Editing a nanobody against a DUF1876 protein

The target is a DUF1876 domain-containing protein from Micromonosporaceae, possibly one domain of it: MTAMKRWNVEILIGEVDNRTYAEAQLYDEIRDDLVGTGQARLRPDEPDIPEIGDEIAVSRALSELGHRLLVAAAGDLEEATHHHVSLER

The starting nanobody, numbered sequentially: EVQLVESGGGLVQAGGSLRLSCAASGFTVSNRAMYWYRQAPGKEREWVAAIIVSGIPFYADSVKGRFTISRDNSKNTVYLQMNSLKPEDTAVYYCNVRKPSGDSGIKDYWGQGTQVTVSS

All structures and binding outcomes here are computed predictions, not measurements.

Problem. Binder Ile52 rests against target Glu23, and binder Ile56 against target Tyr21. What comes of changing isoleucine 52 to leucine and isoleucine 56 to valine?

Solution. The predicted effect is neutral, so the starting sequence remains the working design. Both contacts survive, and binder Val53 now leans on target Glu23. Similar aliphatic side chains seem to suffice here.

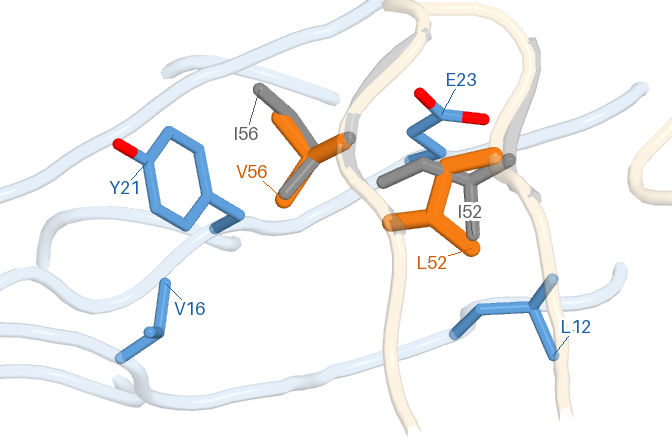
Isoleucine 52 to leucine and isoleucine 56 to valine by target Tyr21 and Glu23, with old side chains gray, new ones orange and target residues blue. Throughout, dashed lines are the polar contacts of just the one model drawn; the description keeps to bonds found in a majority of the models.

Problem. Binder Phe58 covers target Gly14 and Glu15, while binder Ser101 grazes target Glu29. How do phenylalanine 58 to valine and serine 101 to lysine fare?

Solution. The mutant underperforms badly in silico, with no reliable pose. Glycine leaves the target's backbone exposed to a flat ring, which valine probably cannot replace, though the lysine may also matter.

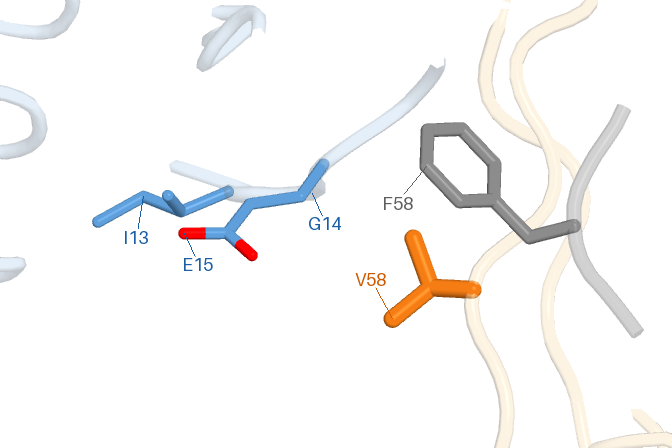
Phenylalanine 58 to valine by target Gly14 and Glu15.

Problem. Binder Asn31 hydrogen-bonds to target Gln25 and Asp32 and touches Asp33; binder Ile106 meets target Tyr27. What about asparagine 31 to lysine with isoleucine 106 to valine?

Solution. Predicted binding is essentially unchanged, and neither edit is kept. Lys31 retains the backbone bond and forms a salt bridge with target Asp32, while Val106 still reaches Tyr27. Lost packing at binder positions 31 and 32 may offset the charge pairing.

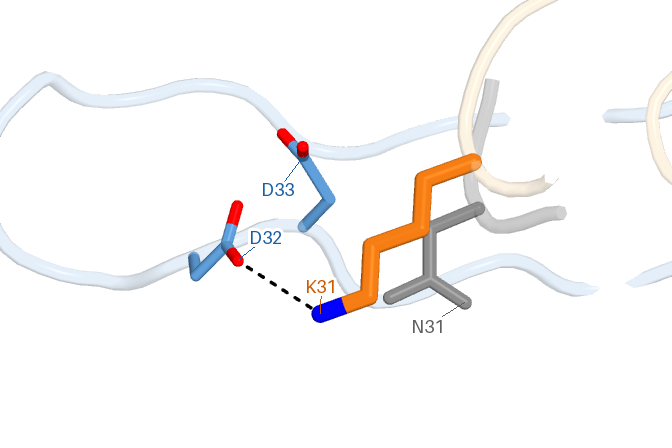
Asparagine 31 to lysine by target Asp32 and Asp33.

Problem. Binder Ser54 hydrogen-bonds to target Glu23 through backbone and side chain. With Phe58 over target Gly14 and Glu15, what follows from serine 54 to histidine and phenylalanine 58 to asparagine?

Solution. The pair is predicted to destabilize the complex severely, leaving its arrangement uncertain. Losing either the small hydroxyl or the broad ring could explain it.

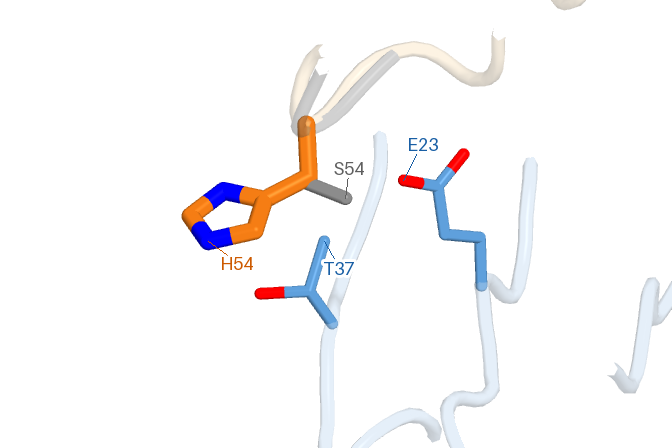
Serine 54 to histidine, overlaid on the earlier pose, by target Glu23 and Thr37.

Problem. Binder Val53 touches target Val35 and bonds through its backbone to Glu23. What if valine 53 to alanine joins phenylalanine 58 to tyrosine, over target Gly14 and Glu15?

Solution. The predicted effect is strongly negative, and no dependable pose emerges. Alanine may fall short of target Val35, or the added hydroxyl may fit poorly.

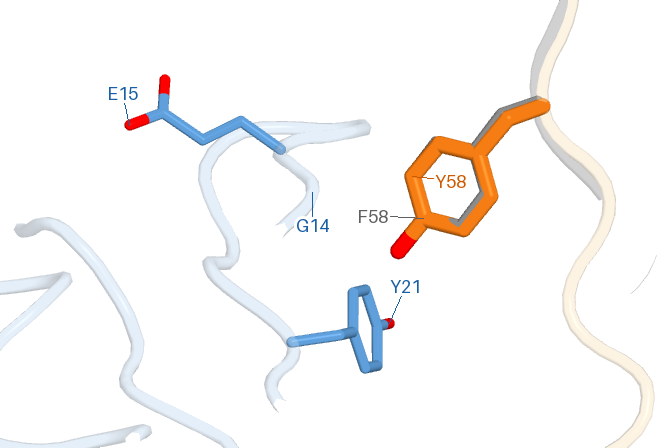
Phenylalanine 58 to tyrosine, overlaid on the earlier pose, by target Gly14, Glu15 and Tyr21.

Problem. Binder Ile52 lies against target Glu23, and binder Gly102 brushes target Glu29. What do isoleucine 52 to arginine and glycine 102 to alanine bring?

Solution. They are predicted to weaken binding sharply, and the placement becomes unreliable. Despite the nearby acid, arginine may be too long, or alanine may restrict the loop.

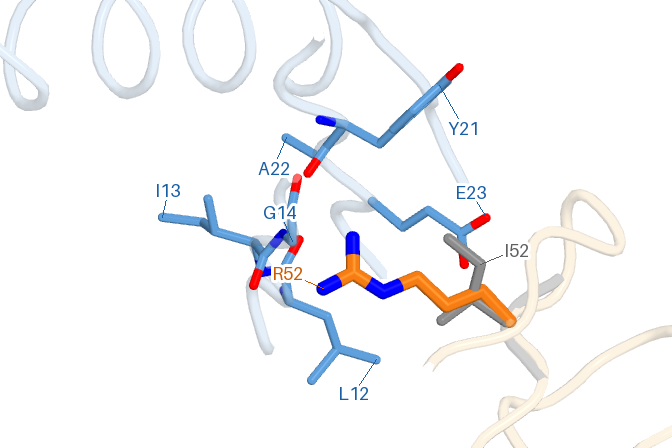
Isoleucine 52 to arginine, overlaid on the earlier pose, by target Leu12, Tyr21 and Glu23.

Problem. Binder Ile56 and Ile106 contact target Tyr21 and Tyr27, respectively. How does isoleucine 56 to tryptophan do alongside isoleucine 106 to valine?

Solution. This mutant underperforms in silico and lacks a trustworthy pose. Val106 was tolerated earlier, so suspicion falls on tryptophan's bulk.

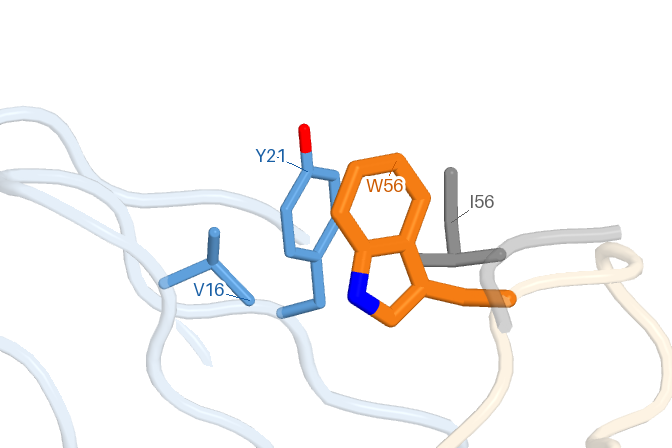
Isoleucine 56 to tryptophan by target Val16 and Tyr21.

Problem. Binder Arg32 hydrogen-bonds to target Gln25 and touches Tyr27 and Asp32. Binder Ala33 skims target Leu12, and Val53 meets target Glu23 and Val35. What follows from arginine 32 to tyrosine, alanine 33 to valine and valine 53 to histidine?

Solution. The predicted effect is heavily negative, with no settled pose. Crowding or the loss of arginine's polar contacts could be responsible.

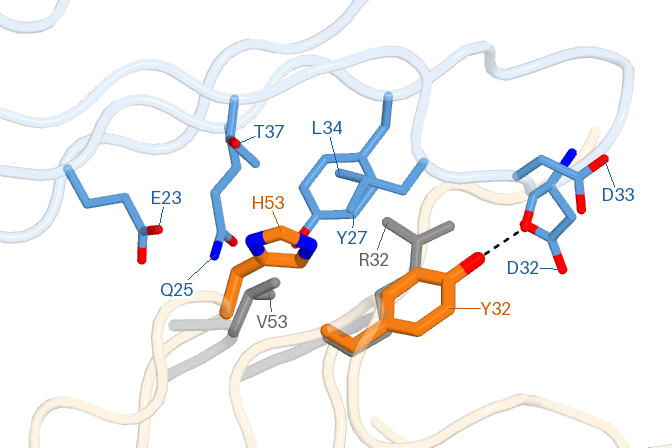
Arginine 32 to tyrosine and valine 53 to histidine by target Glu23, Gln25, Tyr27 and Asp32.

Problem. Binder Val53 and Ser54 both make backbone hydrogen bonds to target Glu23. What happens with valine 53 to proline and serine 54 to histidine?

Solution. The edits are predicted to destabilize the complex greatly, and the pose is doubtful. Proline has no amide hydrogen to donate, and histidine may crowd the carboxylate.

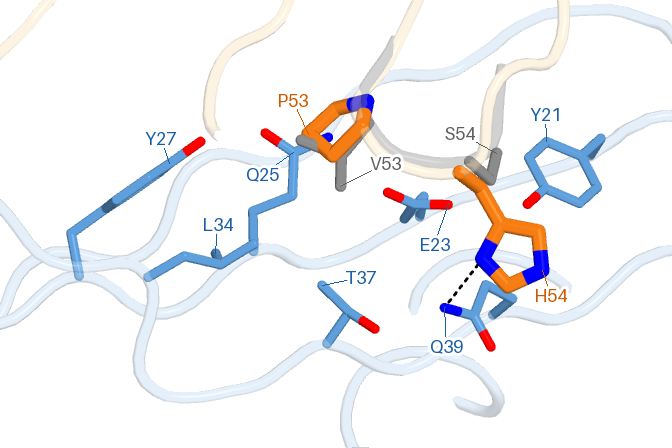
Valine 53 to proline and serine 54 to histidine by target Tyr21, Glu23 and Thr37.

Problem. Binder Asp103 and Ser104 have no consistent target contact, while Ile106 touches target Tyr27. What about aspartate 103 to proline, serine 104 to glycine and isoleucine 106 to valine?

Solution. The mutant outperforms the start in silico and becomes the working design. Gly104 makes a backbone hydrogen bond to target Asn8, Val106 touches Asn8 and Tyr27, and Pro103 grazes Glu29. Binder Pro100 gains target Asp28. Reshaping this CDR3 loop and removing a negative charge near an acidic surface may both help, though no edit is isolated.

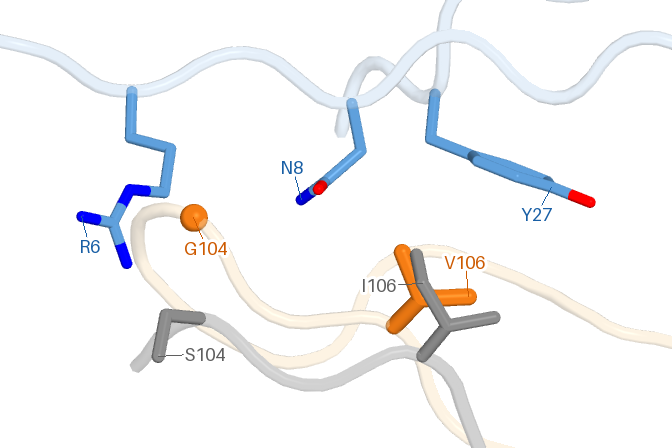
Isoleucine 106 to valine and serine 104 to glycine by target Arg6, Asn8 and Tyr27.

Problem. Binder Ile56 contacts target Tyr21, and binder Lys99 only brushes target Tyr27. What comes of isoleucine 56 to valine with lysine 99 to glycine?

Solution. The pair is predicted to strengthen binding greatly, and both edits enter the working design. The new residues keep the old contacts. Binder Ile52 gains target Tyr21 and Phe58 gains contact with Glu15, while Val106 loses Asn8. Glycine may let the loop settle, since Val56 appeared in a neutral mutant earlier, but these small shifts hardly explain so large a gain.

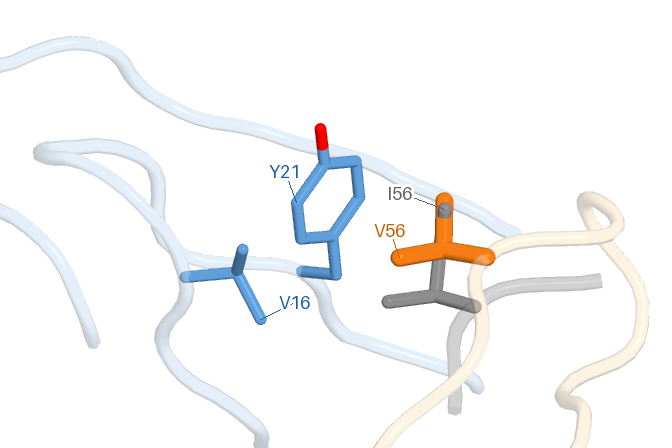
Isoleucine 56 to valine by target Val16 and Tyr21.

Problem. Binder Phe27 skims target Asp32, Ile52 spans target Tyr21 and Glu23, and Gly102 now bonds through its backbone to target Glu29. How do phenylalanine 27 to leucine, isoleucine 52 to serine and glycine 102 to serine fare?

Solution. They underperform the working design by far in silico. Ser52 keeps only Tyr21, and Leu27 and Ser102 lose steady contact. Binder Arg32 and Arg98 leave target Tyr27, and Pro100 leaves Glu29. These losses apparently outweigh a new salt bridge from Arg32 to target Asp32 and a hydrogen bond from Ser54 to target Tyr21.

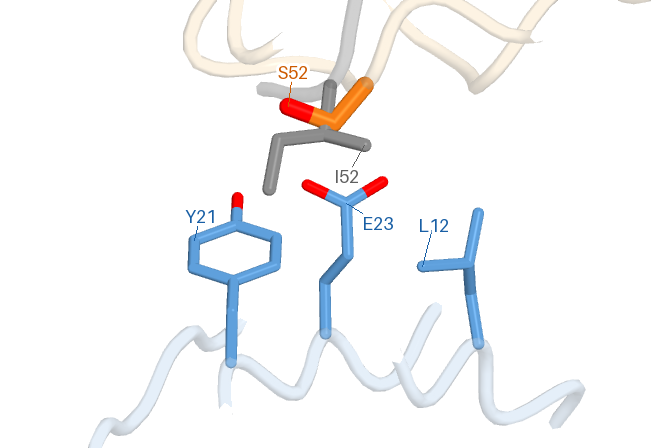
Isoleucine 52 to serine by target Leu12, Tyr21 and Glu23.

Problem. Binder Arg98 forms a salt bridge with target Glu10 and, like Val106, touches target Tyr27. What do arginine 98 to leucine and valine 106 to threonine do?

Solution. Predicted binding weakens drastically, and no credible pose remains. Leucine cannot pair with the glutamate, and threonine makes a nonpolar contact more polar; either could be costly.

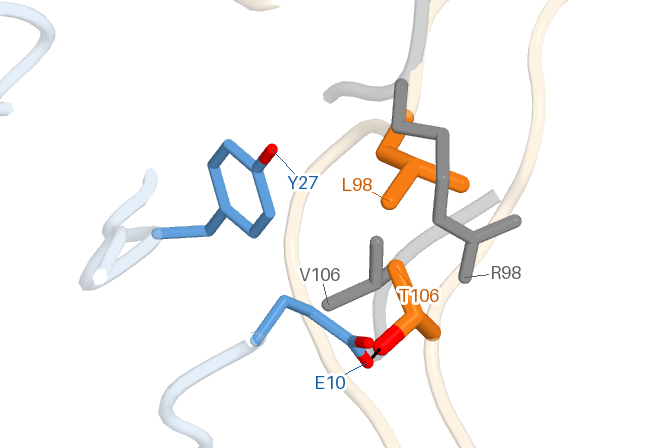
Arginine 98 to leucine and valine 106 to threonine by target Glu10 and Tyr27.

Problem. Binder Val53 sits among target Glu23, Val35 and Thr37, Val56 meets target Tyr21, and Pro103 grazes target Glu29. What about valine 53 to lysine, valine 56 to tryptophan and proline 103 to lysine?

Solution. The predicted effect is strongly negative, with the pose unresolved. Extra positive charge evidently does not ensure a fit to an acidic target, and tryptophan may again be too large.

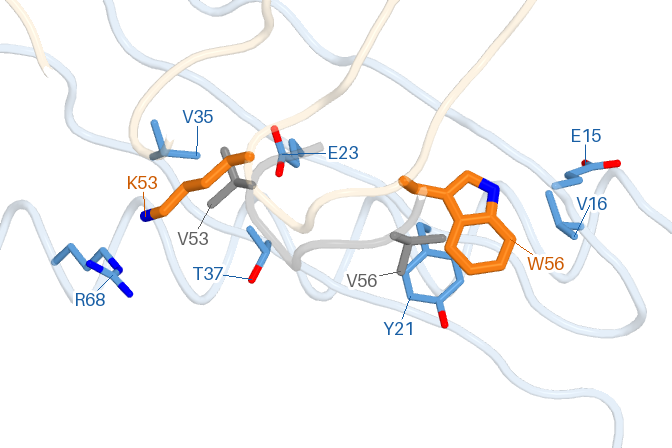
Valine 53 to lysine and valine 56 to tryptophan by target Tyr21, Glu23 and Val35.

Problem. Binder Arg32 engages target Gln25, Tyr27 and Asp32, Ala33 skims target Leu12 and Glu23, and Val106 touches target Tyr27. What follows from arginine 32 to threonine, alanine 33 to tryptophan and valine 106 to isoleucine?

Solution. In silico the mutant underperforms severely and cannot be placed reliably. Ile106 served in the starting design, so threonine's short reach or tryptophan's bulk is the likelier cause.

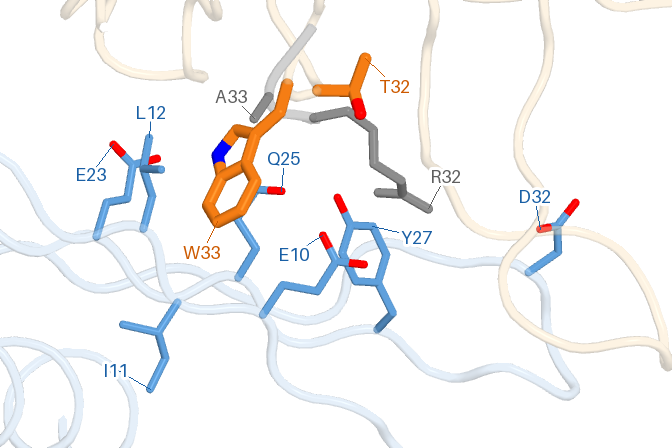
Alanine 33 to tryptophan and arginine 32 to threonine by target Leu12, Gln25, Tyr27 and Asp32.

Problem. Binder Val56 touches target Tyr21, and binder Pro100 nestles against target Tyr27, Asp28 and Glu29. How do valine 56 to isoleucine and proline 100 to valine fare?

Solution. They are predicted to destabilize the complex markedly, leaving no convincing pose. Isoleucine fitted before, which suggests that proline's ring matters for holding the loop against the target.

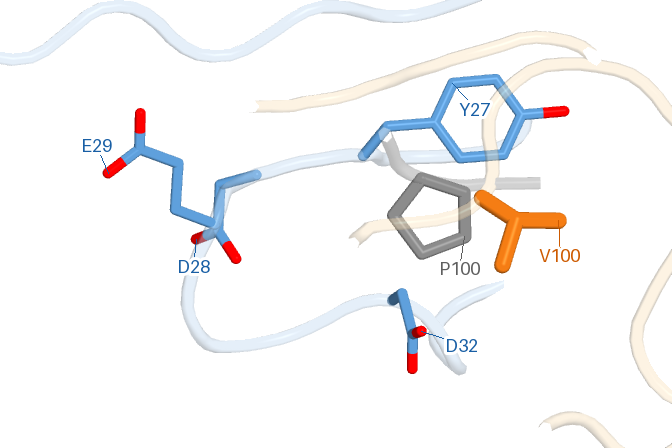
Proline 100 to valine by target Tyr27, Asp28 and Glu29.

Problem. Binder Val53 contacts target Glu23, Val35 and Thr37, while Gly99 brushes target Tyr27. What happens with valine 53 to arginine and glycine 99 to valine?

Solution. A large weakening of binding is predicted, and the pose is uncertain. Arginine may overfill valine's place, or a branched residue at 99 may strain the loop.

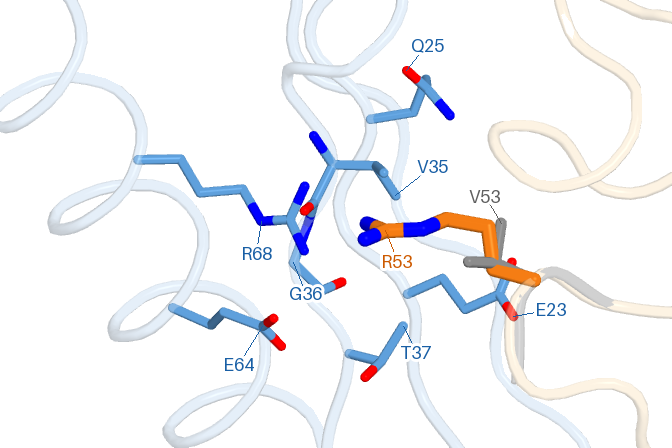
Valine 53 to arginine, overlaid on the earlier pose, by target Glu23, Val35 and Thr37.

The best design overall carries Val56, Gly99, Pro103, Gly104 and Val106. It far outperforms the start in silico, with a moderately confident interface: EVQLVESGGGLVQAGGSLRLSCAASGFTVSNRAMYWYRQAPGKEREWVAAIIVSGVPFYADSVKGRFTISRDNSKNTVYLQMNSLKPEDTAVYYCNVRGPSGPGGVKDYWGQGTQVTVSS

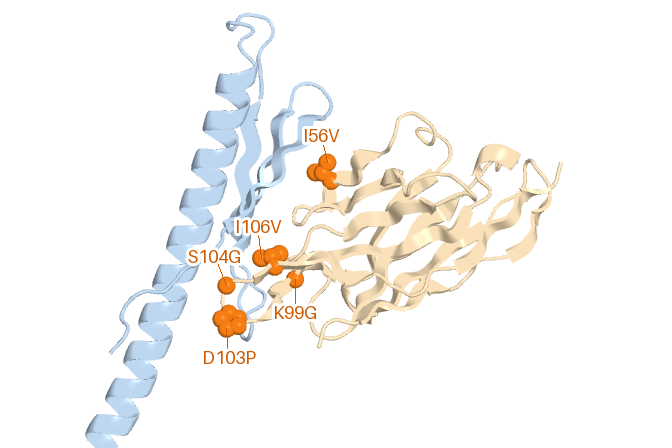
The final complex, with the target pale blue, the binder pale orange and altered side chains as orange spheres.

What does this target want? The predictions favor compact aliphatic side chains at binder positions 52, 53 and 56, against target Tyr21, Glu23 and Val35. They favor Ser54, whose backbone joins that of Val53 in bonding to target Glu23, and the ring of Phe58 over target Gly14 to Val16. Binder Thr28, Asn31 and Arg32 supply hydrogen bonds around target Gln25 and Asp32, and Arg98 pairs with target Glu10.

In CDR3, they favor glycine at 99, 102 and 104 and proline at 100 and 103, with backbone bonds to target Glu29 and Asn8, and nonpolar Val106 against target Tyr27. They disfavor bulk at 33, 53, 54 and 56, long charged side chains at 52 and 53, and replacing Arg32, Phe58, Arg98 or Pro100. Because every mutant combines edits, these preferences remain inferences.